A binder for this site on the nucleotidyltransferase domain-containing protein of a Planctomycetota bacterium faces a mixed surface, where aromatic and aliphatic side chains lie among aspartates and exposed backbone. It has to cover the hydrocarbon without stranding the polar groups. The binder here is a nanobody, and each trial applies one or more swaps to the incumbent, the best design up to that point. All structures and binding outcomes are computed, and none is measured.

Target sequence: MPLGLAIDQQRLADLCRRYHVQKLELFGSRAKGTERPDSDVDLLVTFESGYTPGLEFFGMADEFAVLFGHPVDLFTRTSVEHLPNRYKRESILSATQPIYVAA

Starting nanobody: QVQLVESGGGLVQAGGSLRLSCAASGSSFDRSMMGWYRQAPGKQRELVAAIMNEIEPSYADSVKGRFTISRDNAKNTVYLQMNSLKPGDTAVYYCNLRRFVDGKIEDYWGQGTQVTVSS

Predicted structure:
């Protein structure tokens, strides 16, 4: 778990299971270890095959923000993989740190 | 202190289109979640579209394919393009801004703009 995040792993796993998350990854400053104590938490989510979130994606980000105690910026891996800007796509995908993987 | 001002509502015939705008002023527009809710008479306010960043829109099933949410961070503005309008879309539409501050979620609301779709 990244040093700047003091979270309950059981609560993280429970949230991810409720939202059908296959994998949750950090990216950005917290994944690279360059974050300030008050940095946002940048998250990349992969959902279970066959699951497509609707409006619950909006509430999911709120629940993660409460869990982490920081503002959250939540992207789906699918959306990032389809970004036309190669630099932005690579800057996100090249330096990620998994923090939850479904069993 | 955040202020939200909606515009673009009005009366339109079924099958028509409207574009709502919501201008945000004050601090902290960046990294805020923006959404459009609607409330019809006698019903609870419901979320119809939300956007967390410029690439992650979400929609209620009832509006998918007809409504498009977008945001322009340079103008501090969120938009709702409403096409193929139906009488069931008649409601007051509210802009919402949500952000995480000091350990909690804060909500800010506009005053609402009336959309009326005649048959």
């Amino acid at each position: 778990m990244p040093l700047g995040l003091a979270i309950d792993q059981q609560r993280l796993a429970d949230l991810c299971r409720r939202y059908h998350v296959q994998k949750l990854e950090l990216f950005g400053s917290r994944a690279k270890g360059t974050e300030r104590p008050d940095s946002d938490v940048d998250l990349l989510v992969t959902f279970e095959s066959g699951y497509t979130p609707g409006l619950e994606f909006f509430g999911m980000a709120d629940e993660f923000a409460v869990l982490f105690g920081h503002p959250v910026d939540l992207f789906t891996r699918t959306s990032v993989e389809h970004l036309p800007n190669r630099y932005k796509r690579e800057s996100i995908l090249s330096a990620t740190q998994p923090i939850y993987v479904a069993a | 202190q955040v202020q939200l001002v909606e515009s673009g509502g009005g009366l339109v015939q079924a099958g028509g289109s409207l574009r709502l705008s919501c201008a945000a002023s004050g601090s902290s527009f960046d990294r805020s979640m923006m959404g459009w809710y609607r409330q019809a008479p006698g019903k609870q306010r419901e979320l119809v579209a939300a956007i967390m960043n410029e690439i992650e829109p979400s929609y209620a099933d009832s509006v998918k394919g007809r409504f498009t949410i977008s945001r322009d961070n340079a103008k501090n503005t969120v938009y709702l393009q409403m096409n193929s309008l139906k009488p069931g879309d008649t409601a007051v539409y509210y802009c919402n801004l949500r952000r995480f501050v000091d350990g909690k979620i804060e909500d800010y609301w506009g005053q609402g703009t009336q959309v009326t779709v005649s048959s």

Numbering is sequential along each chain and follows no antibody scheme.

Trial 1. Adding Pro57Thr to the binder should make binding tighter, and the swap is kept. Neither residue at this CDR2 position touches the target consistently, so contacts do not explain the gain. Removing the proline ring may let the neighbouring backbone settle more favourably.

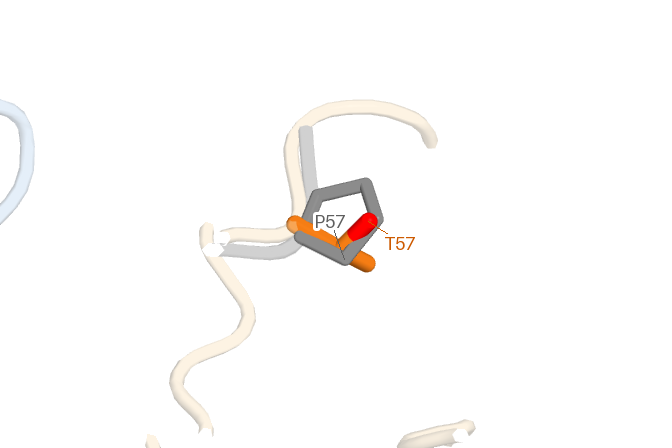
Pro57Thr, with no target residue near enough to draw; close-ups show the old side chain in gray, the new one in orange and target residues in blue. Dashes in these pictures mark polar contacts in a single prediction; the text goes by what most predictions agree on, which may be fewer bonds.

Trial 2. Met52Arg is a predicted regression from the incumbent. In CDR2, methionine lies against the target's Ala61 and Leu74. Arginine retains Ala61, reaches Phe58 and forms a salt bridge with Asp62, but leaves Leu74. The new ion pair apparently fails to repay the loss of a nonpolar fit between helix and strand, and Met52 stays.

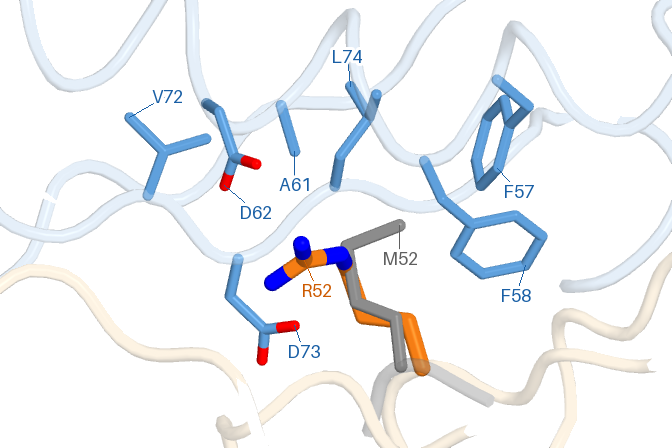
Met52Arg with target Phe58, Ala61, Asp62 and Leu74.

Trial 3. In this binder, Arg98Tyr sharply reduces predicted binding and is discarded. The CDR3 arginine forms a salt bridge with target Asp62, which neutral tyrosine cannot reproduce. The variant has no reliable binding geometry, suggesting that this charge pair helps anchor the complex.

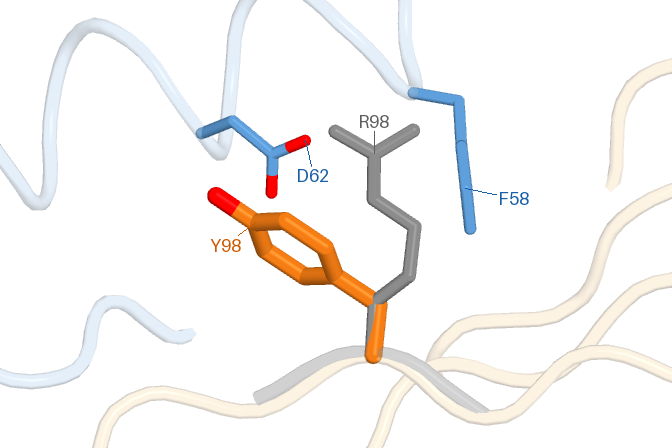
Arg98Tyr, laid onto the earlier design's pose, with target Phe58 and Asp62.

Trial 4. Met33Ser+Ile55Ser, applied to the incumbent, yields a far looser predicted binder and is dropped. Met33 in CDR1 rests on target Phe58, while Ile55 in CDR2 meets target Phe75, Ser79 and Leu83. The variant cannot be placed with confidence. Small, polar serines probably leave both patches poorly covered, though their separate costs are unknown.

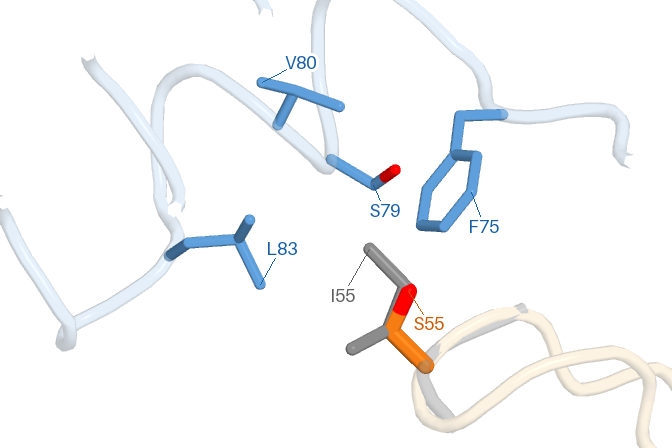
Ile55Ser with target Phe75, Ser79, Val80 and Leu83.

Trial 5. Adding Met52Leu+Arg98Tyr should make binding much weaker, so the incumbent stands. No dependable pose emerges to show whether leucine preserves methionine's contacts with target Ala61 and Leu74. Arg98Tyr, which removes the bridge to target Asp62, is very damaging alone, so the result says little about leucine.

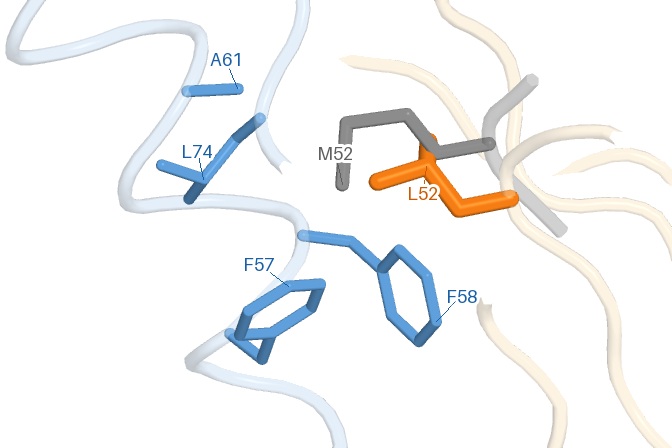
Met52Leu with target Phe57, Phe58, Ala61 and Leu74.

Trial 6. Ile55Met+Arg98Lys is a large predicted regression and is rejected. Both swaps look conservative, yet the modelled arrangement becomes uncertain. Methionine may fit target Phe75, Ser79 and Leu83 less well than branched isoleucine, or lysine may engage target Asp62 less well than arginine's broad guanidinium group. The trial cannot separate these possibilities.

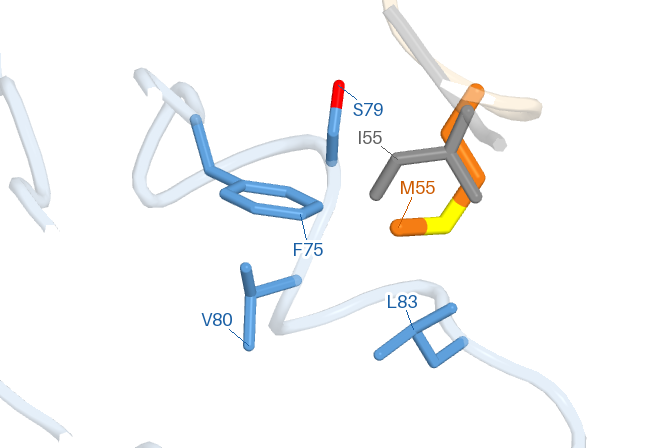
Ile55Met with target Phe75, Ser79, Val80 and Leu83.

Trial 7. In this binder, Met33Ile boosts predicted binding and joins Thr57 in the incumbent. Both side chains touch target Phe58, so the gain involves no new partner for this position. Isoleucine is also hydrophobic but less flexible, and may give up less freedom on meeting the ring.

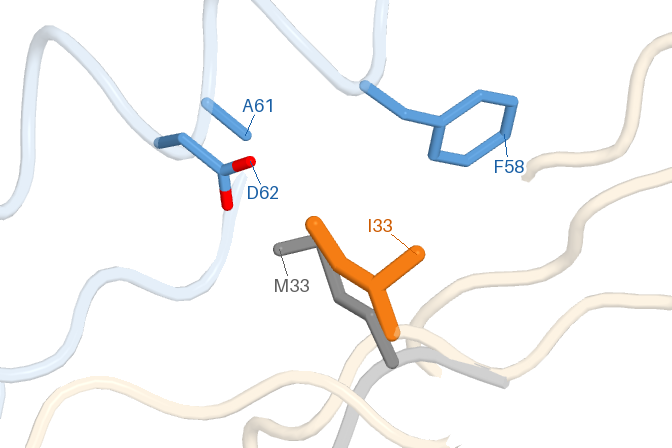
Met33Ile with target Phe58, Ala61 and Asp62.

Trial 8. Met52Asp+Asp102Arg yields a far looser predicted binder, with no trustworthy pose, and is set aside. Met52 now touches target Phe58, Ala61 and Leu74, whereas Asp102 in CDR3 has no lasting contact. A carboxylate on that nonpolar patch, near target aspartates, is the likelier liability, but the charge reversal at 102 could contribute.

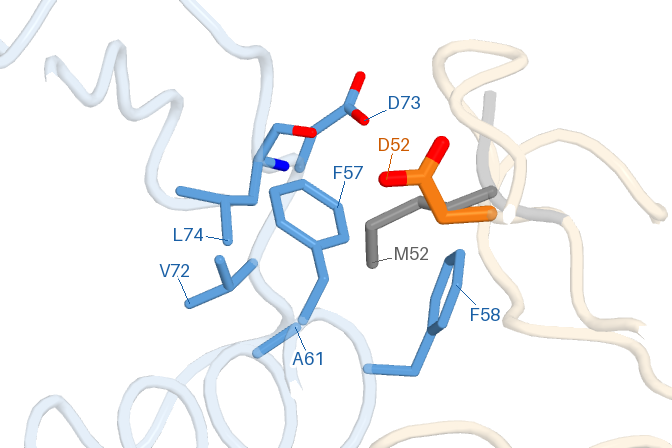
Met52Asp, laid onto the earlier design's pose, with target Phe58, Ala61, Asp73 and Leu74.

Trial 9. Adding Glu56Val should make binding weaker, and glutamate stays. This CDR2 residue lies along target Phe57, Phe75 and Thr76, and hydrogen-bonds to Ser79 and to both the backbone and side chain of Thr76. Valine keeps the aromatic contacts but none of these bonds, which probably accounts for the decline. The binder's Arg31 also loses its salt bridges to target Asp42 and Asp73.

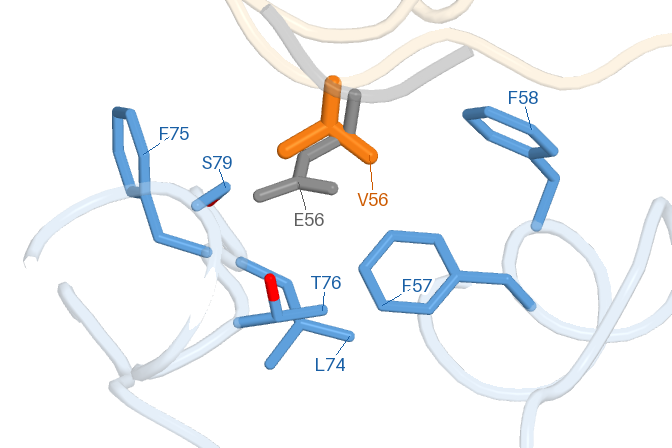
Glu56Val with target Phe57, Phe75, Thr76 and Ser79.

Trial 10. Ile33Pro is a large predicted regression and is not retained. Proline loses isoleucine's contact with target Phe58. Elsewhere, binder Arg31 no longer rests against target Asp40, nor binder Ser58 against target Gly54. These scattered losses suggest that proline, with its constrained backbone and missing amide hydrogen, disturbs the wider binding surface.

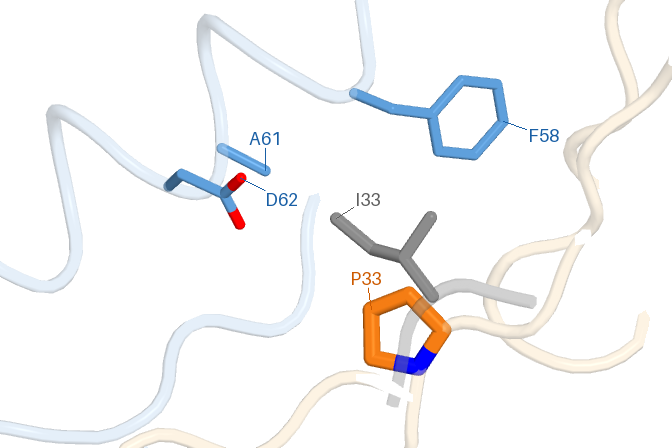
Ile33Pro with target Phe58, Ala61 and Asp62.

Trial 11. In this binder, Glu56Thr reduces predicted binding and is discarded. Threonine touches target Phe57 and hydrogen-bonds to the Leu74 backbone, but gives up Phe75 and the bonds to Thr76 and Ser79. Binder Glu54 gains a salt bridge with target Lys88, and binder Ile55 gains target Ser79 and Val80, while binder Ser58 leaves target Gly54. The rearrangement seems a poor substitute for glutamate's reach and hydrogen bonding.

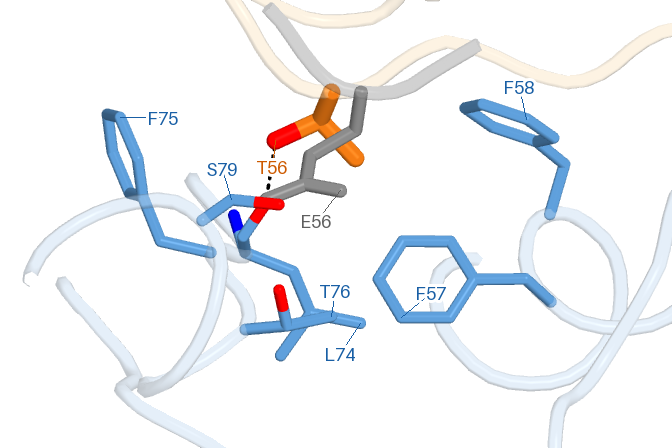
Glu56Thr with target Phe57, Leu74, Phe75, Thr76 and Ser79.

Trial 12. Ser58His+Ile105Phe yields a tighter predicted binder, and both swaps are carried forward. In CDR2, histidine trades serine's hydrogen bonds to the target's Gly54 and Leu55 backbone for one to the Pro53 backbone, and lies against Gly54, Phe57 and Phe58. In CDR3, phenylalanine retains target Asp62 and adds Val66. Binder Ile55 gains target Ser79, while binder Arg31 loses its bridges to target Asp42 and Asp73. Broader coverage by the rings may explain the gain, but neither swap can be credited individually.

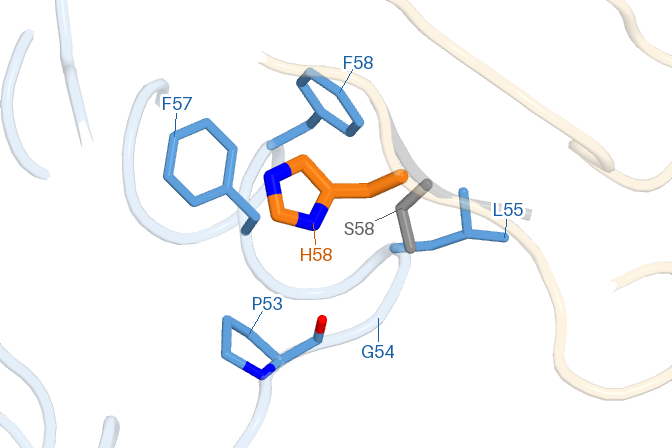
Ser58His with target Pro53, Gly54, Leu55, Phe57 and Phe58.

Trial 13. Adding Arg31Lys+Phe105Gly should make binding weaker, leaving the incumbent in place. In CDR1, lysine still touches target Asp40 but moves the salt bridge from there to Asp73. Glycine abandons target Asp62 and Val66, and binder His58 gains a bond to the target's Gly54 backbone. Uncovering the helix is a plausible cost, although it is not isolated from the lysine swap.

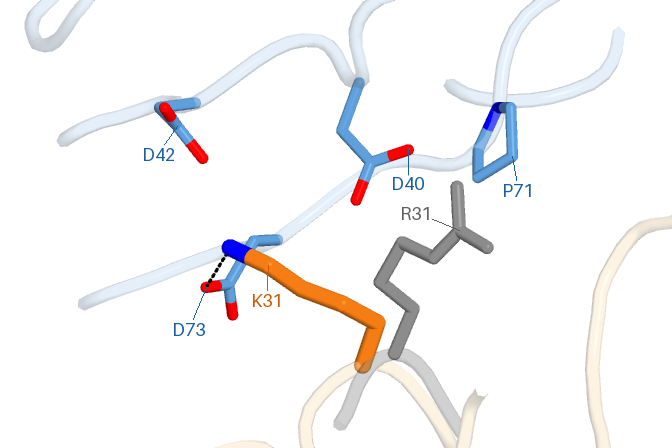
Arg31Lys with target Asp40, Asp42, Pro71 and Asp73.

Trial 14. Asn53Leu is a large predicted regression and is rejected. The CDR2 asparagine hydrogen-bonds to target Asp73 and the Leu74 backbone while touching Phe75. Leucine, of similar size, keeps only the Phe75 contact, so the amide's bonds to this strand appear essential to the fit. New links from binder Arg31 to target Asp73 and from binder His58 to the target's Gly54 backbone do not compensate.

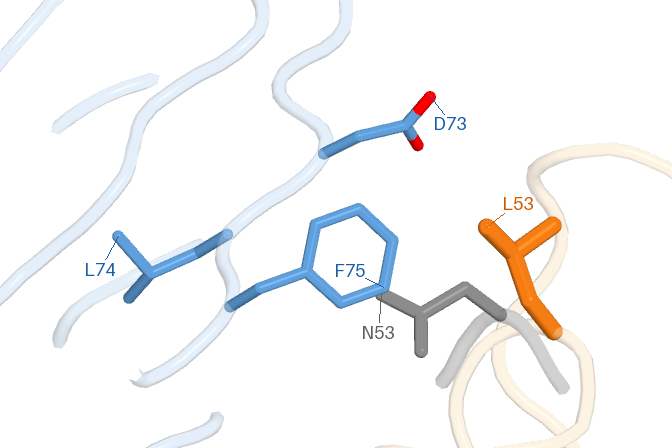
Asn53Leu with target Asp73, Leu74 and Phe75.

Trial 15. In this binder, Arg31Tyr+His58Gly boosts predicted binding, and the pair enters the incumbent. Tyrosine replaces the salt bridge to target Asp40 with a hydrogen bond and extends over Pro71 and Asp73. Glycine surrenders histidine's bond to the target's Pro53 backbone and only grazes Gly54, Leu55 and Phe58. Binder Ile55 loses target Ser79. The gain could reflect tyrosine's wider footprint or a more comfortable backbone at 58.

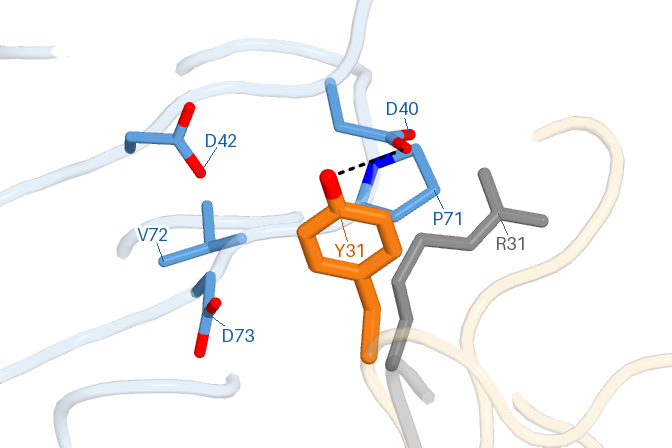
Arg31Tyr with target Asp40, Pro71 and Asp73.

Trial 16. Glu56Pro yields a far looser predicted binder and is dropped. The variant finds no well-defined placement on the target. Like valine and threonine, proline cannot reproduce glutamate's bonds to target Thr76 and Ser79, and its ring may additionally distort CDR2.

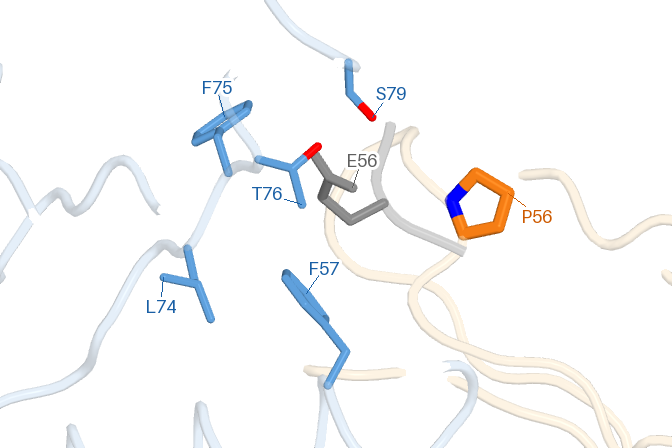
Glu56Pro, laid onto the earlier design's pose, with target Phe57, Phe75, Thr76 and Ser79.

Trial 17. Adding Gly58Arg+Tyr59Asn should leave binding about the same, and the incumbent is retained. Arginine bonds to the target's Pro53 backbone and spreads over Gly54, Leu55, Phe57 and Phe58, well beyond glycine's faint contact. At 59, also in CDR2, both residues merely brush target Leu55. Binder Met52 gains target Asp73. The extra contacts bring no net benefit, perhaps because ordering arginine or losing tyrosine offsets them.

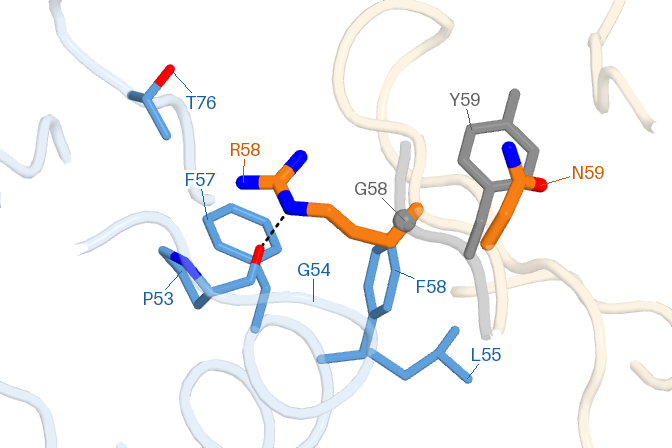
Gly58Arg+Tyr59Asn with target Pro53, Gly54, Leu55, Phe57 and Phe58.

Trial 18. Tyr31Arg makes essentially no predicted change from the incumbent, so tyrosine stays. Arginine restores the salt bridge to target Asp40 and gives up Pro71 and Asp73, apparently an even exchange. This reversion points to His58Gly as the likelier source of the gain in trial 15, although glycine's sparse contacts do not explain why.

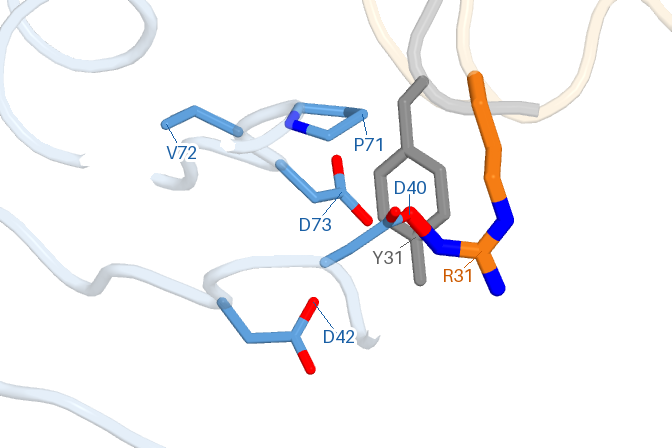
Tyr31Arg with target Asp40, Pro71 and Asp73.

The best design is the one from trial 15, which differs from the start by Arg31Tyr+Met33Ile+Pro57Thr+Ser58Gly+Ile105Phe. It is predicted to bind far better than the starting nanobody, and its interface is modelled with confidence.

Final nanobody: QVQLVESGGGLVQAGGSLRLSCAASGSSFDYSIMGWYRQAPGKQRELVAAIMNEIETGYADSVKGRFTISRDNAKNTVYLQMNSLKPGDTAVYYCNLRRFVDGKFEDYWGQGTQVTVSS

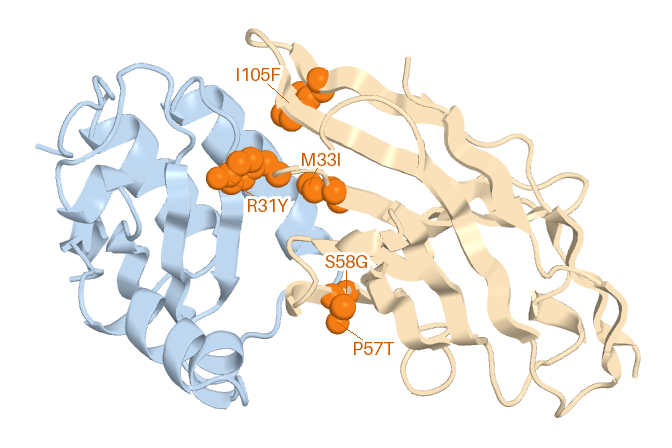
The whole final complex, with the target in pale blue, the binder in pale orange and side chains that differ from the start as orange spheres.

For this target, the predictions favor specific polar anchors set among hydrophobic contacts. The binder's anchors are the amide of Asn53, bonded to target Asp73 and the Leu74 backbone, the carboxylate of Glu56, bonded to target Thr76 and Ser79, and the guanidinium of Arg98, paired with target Asp62.

Around these, the predictions favor branched Ile33 on target Phe58 and flexible, nonpolar Met52 between target Phe58, Ala61 and Leu74. Ile55 on target Phe75 and Leu83, and Phe105 on target Asp62 and Val66, are supported only by paired swaps. The binder's Leu47, Ala50 and Phe100 complete the nonpolar surface but are untested, with Phe100 covering target Ala65, Val66 and Gly69 to Pro71. At binder position 31, either tyrosine or arginine serves target Asp40. Threonine is preferred to proline at 57, and glycine suffices at 58.

The predictions argue against replacing any of the anchors, placing a charge at 52, introducing proline at 33 or 56, or cutting hydrophobic contact residues back to serine or glycine. They favor keeping the existing hydrogen bonds and nonpolar fit over trading them for new salt bridges.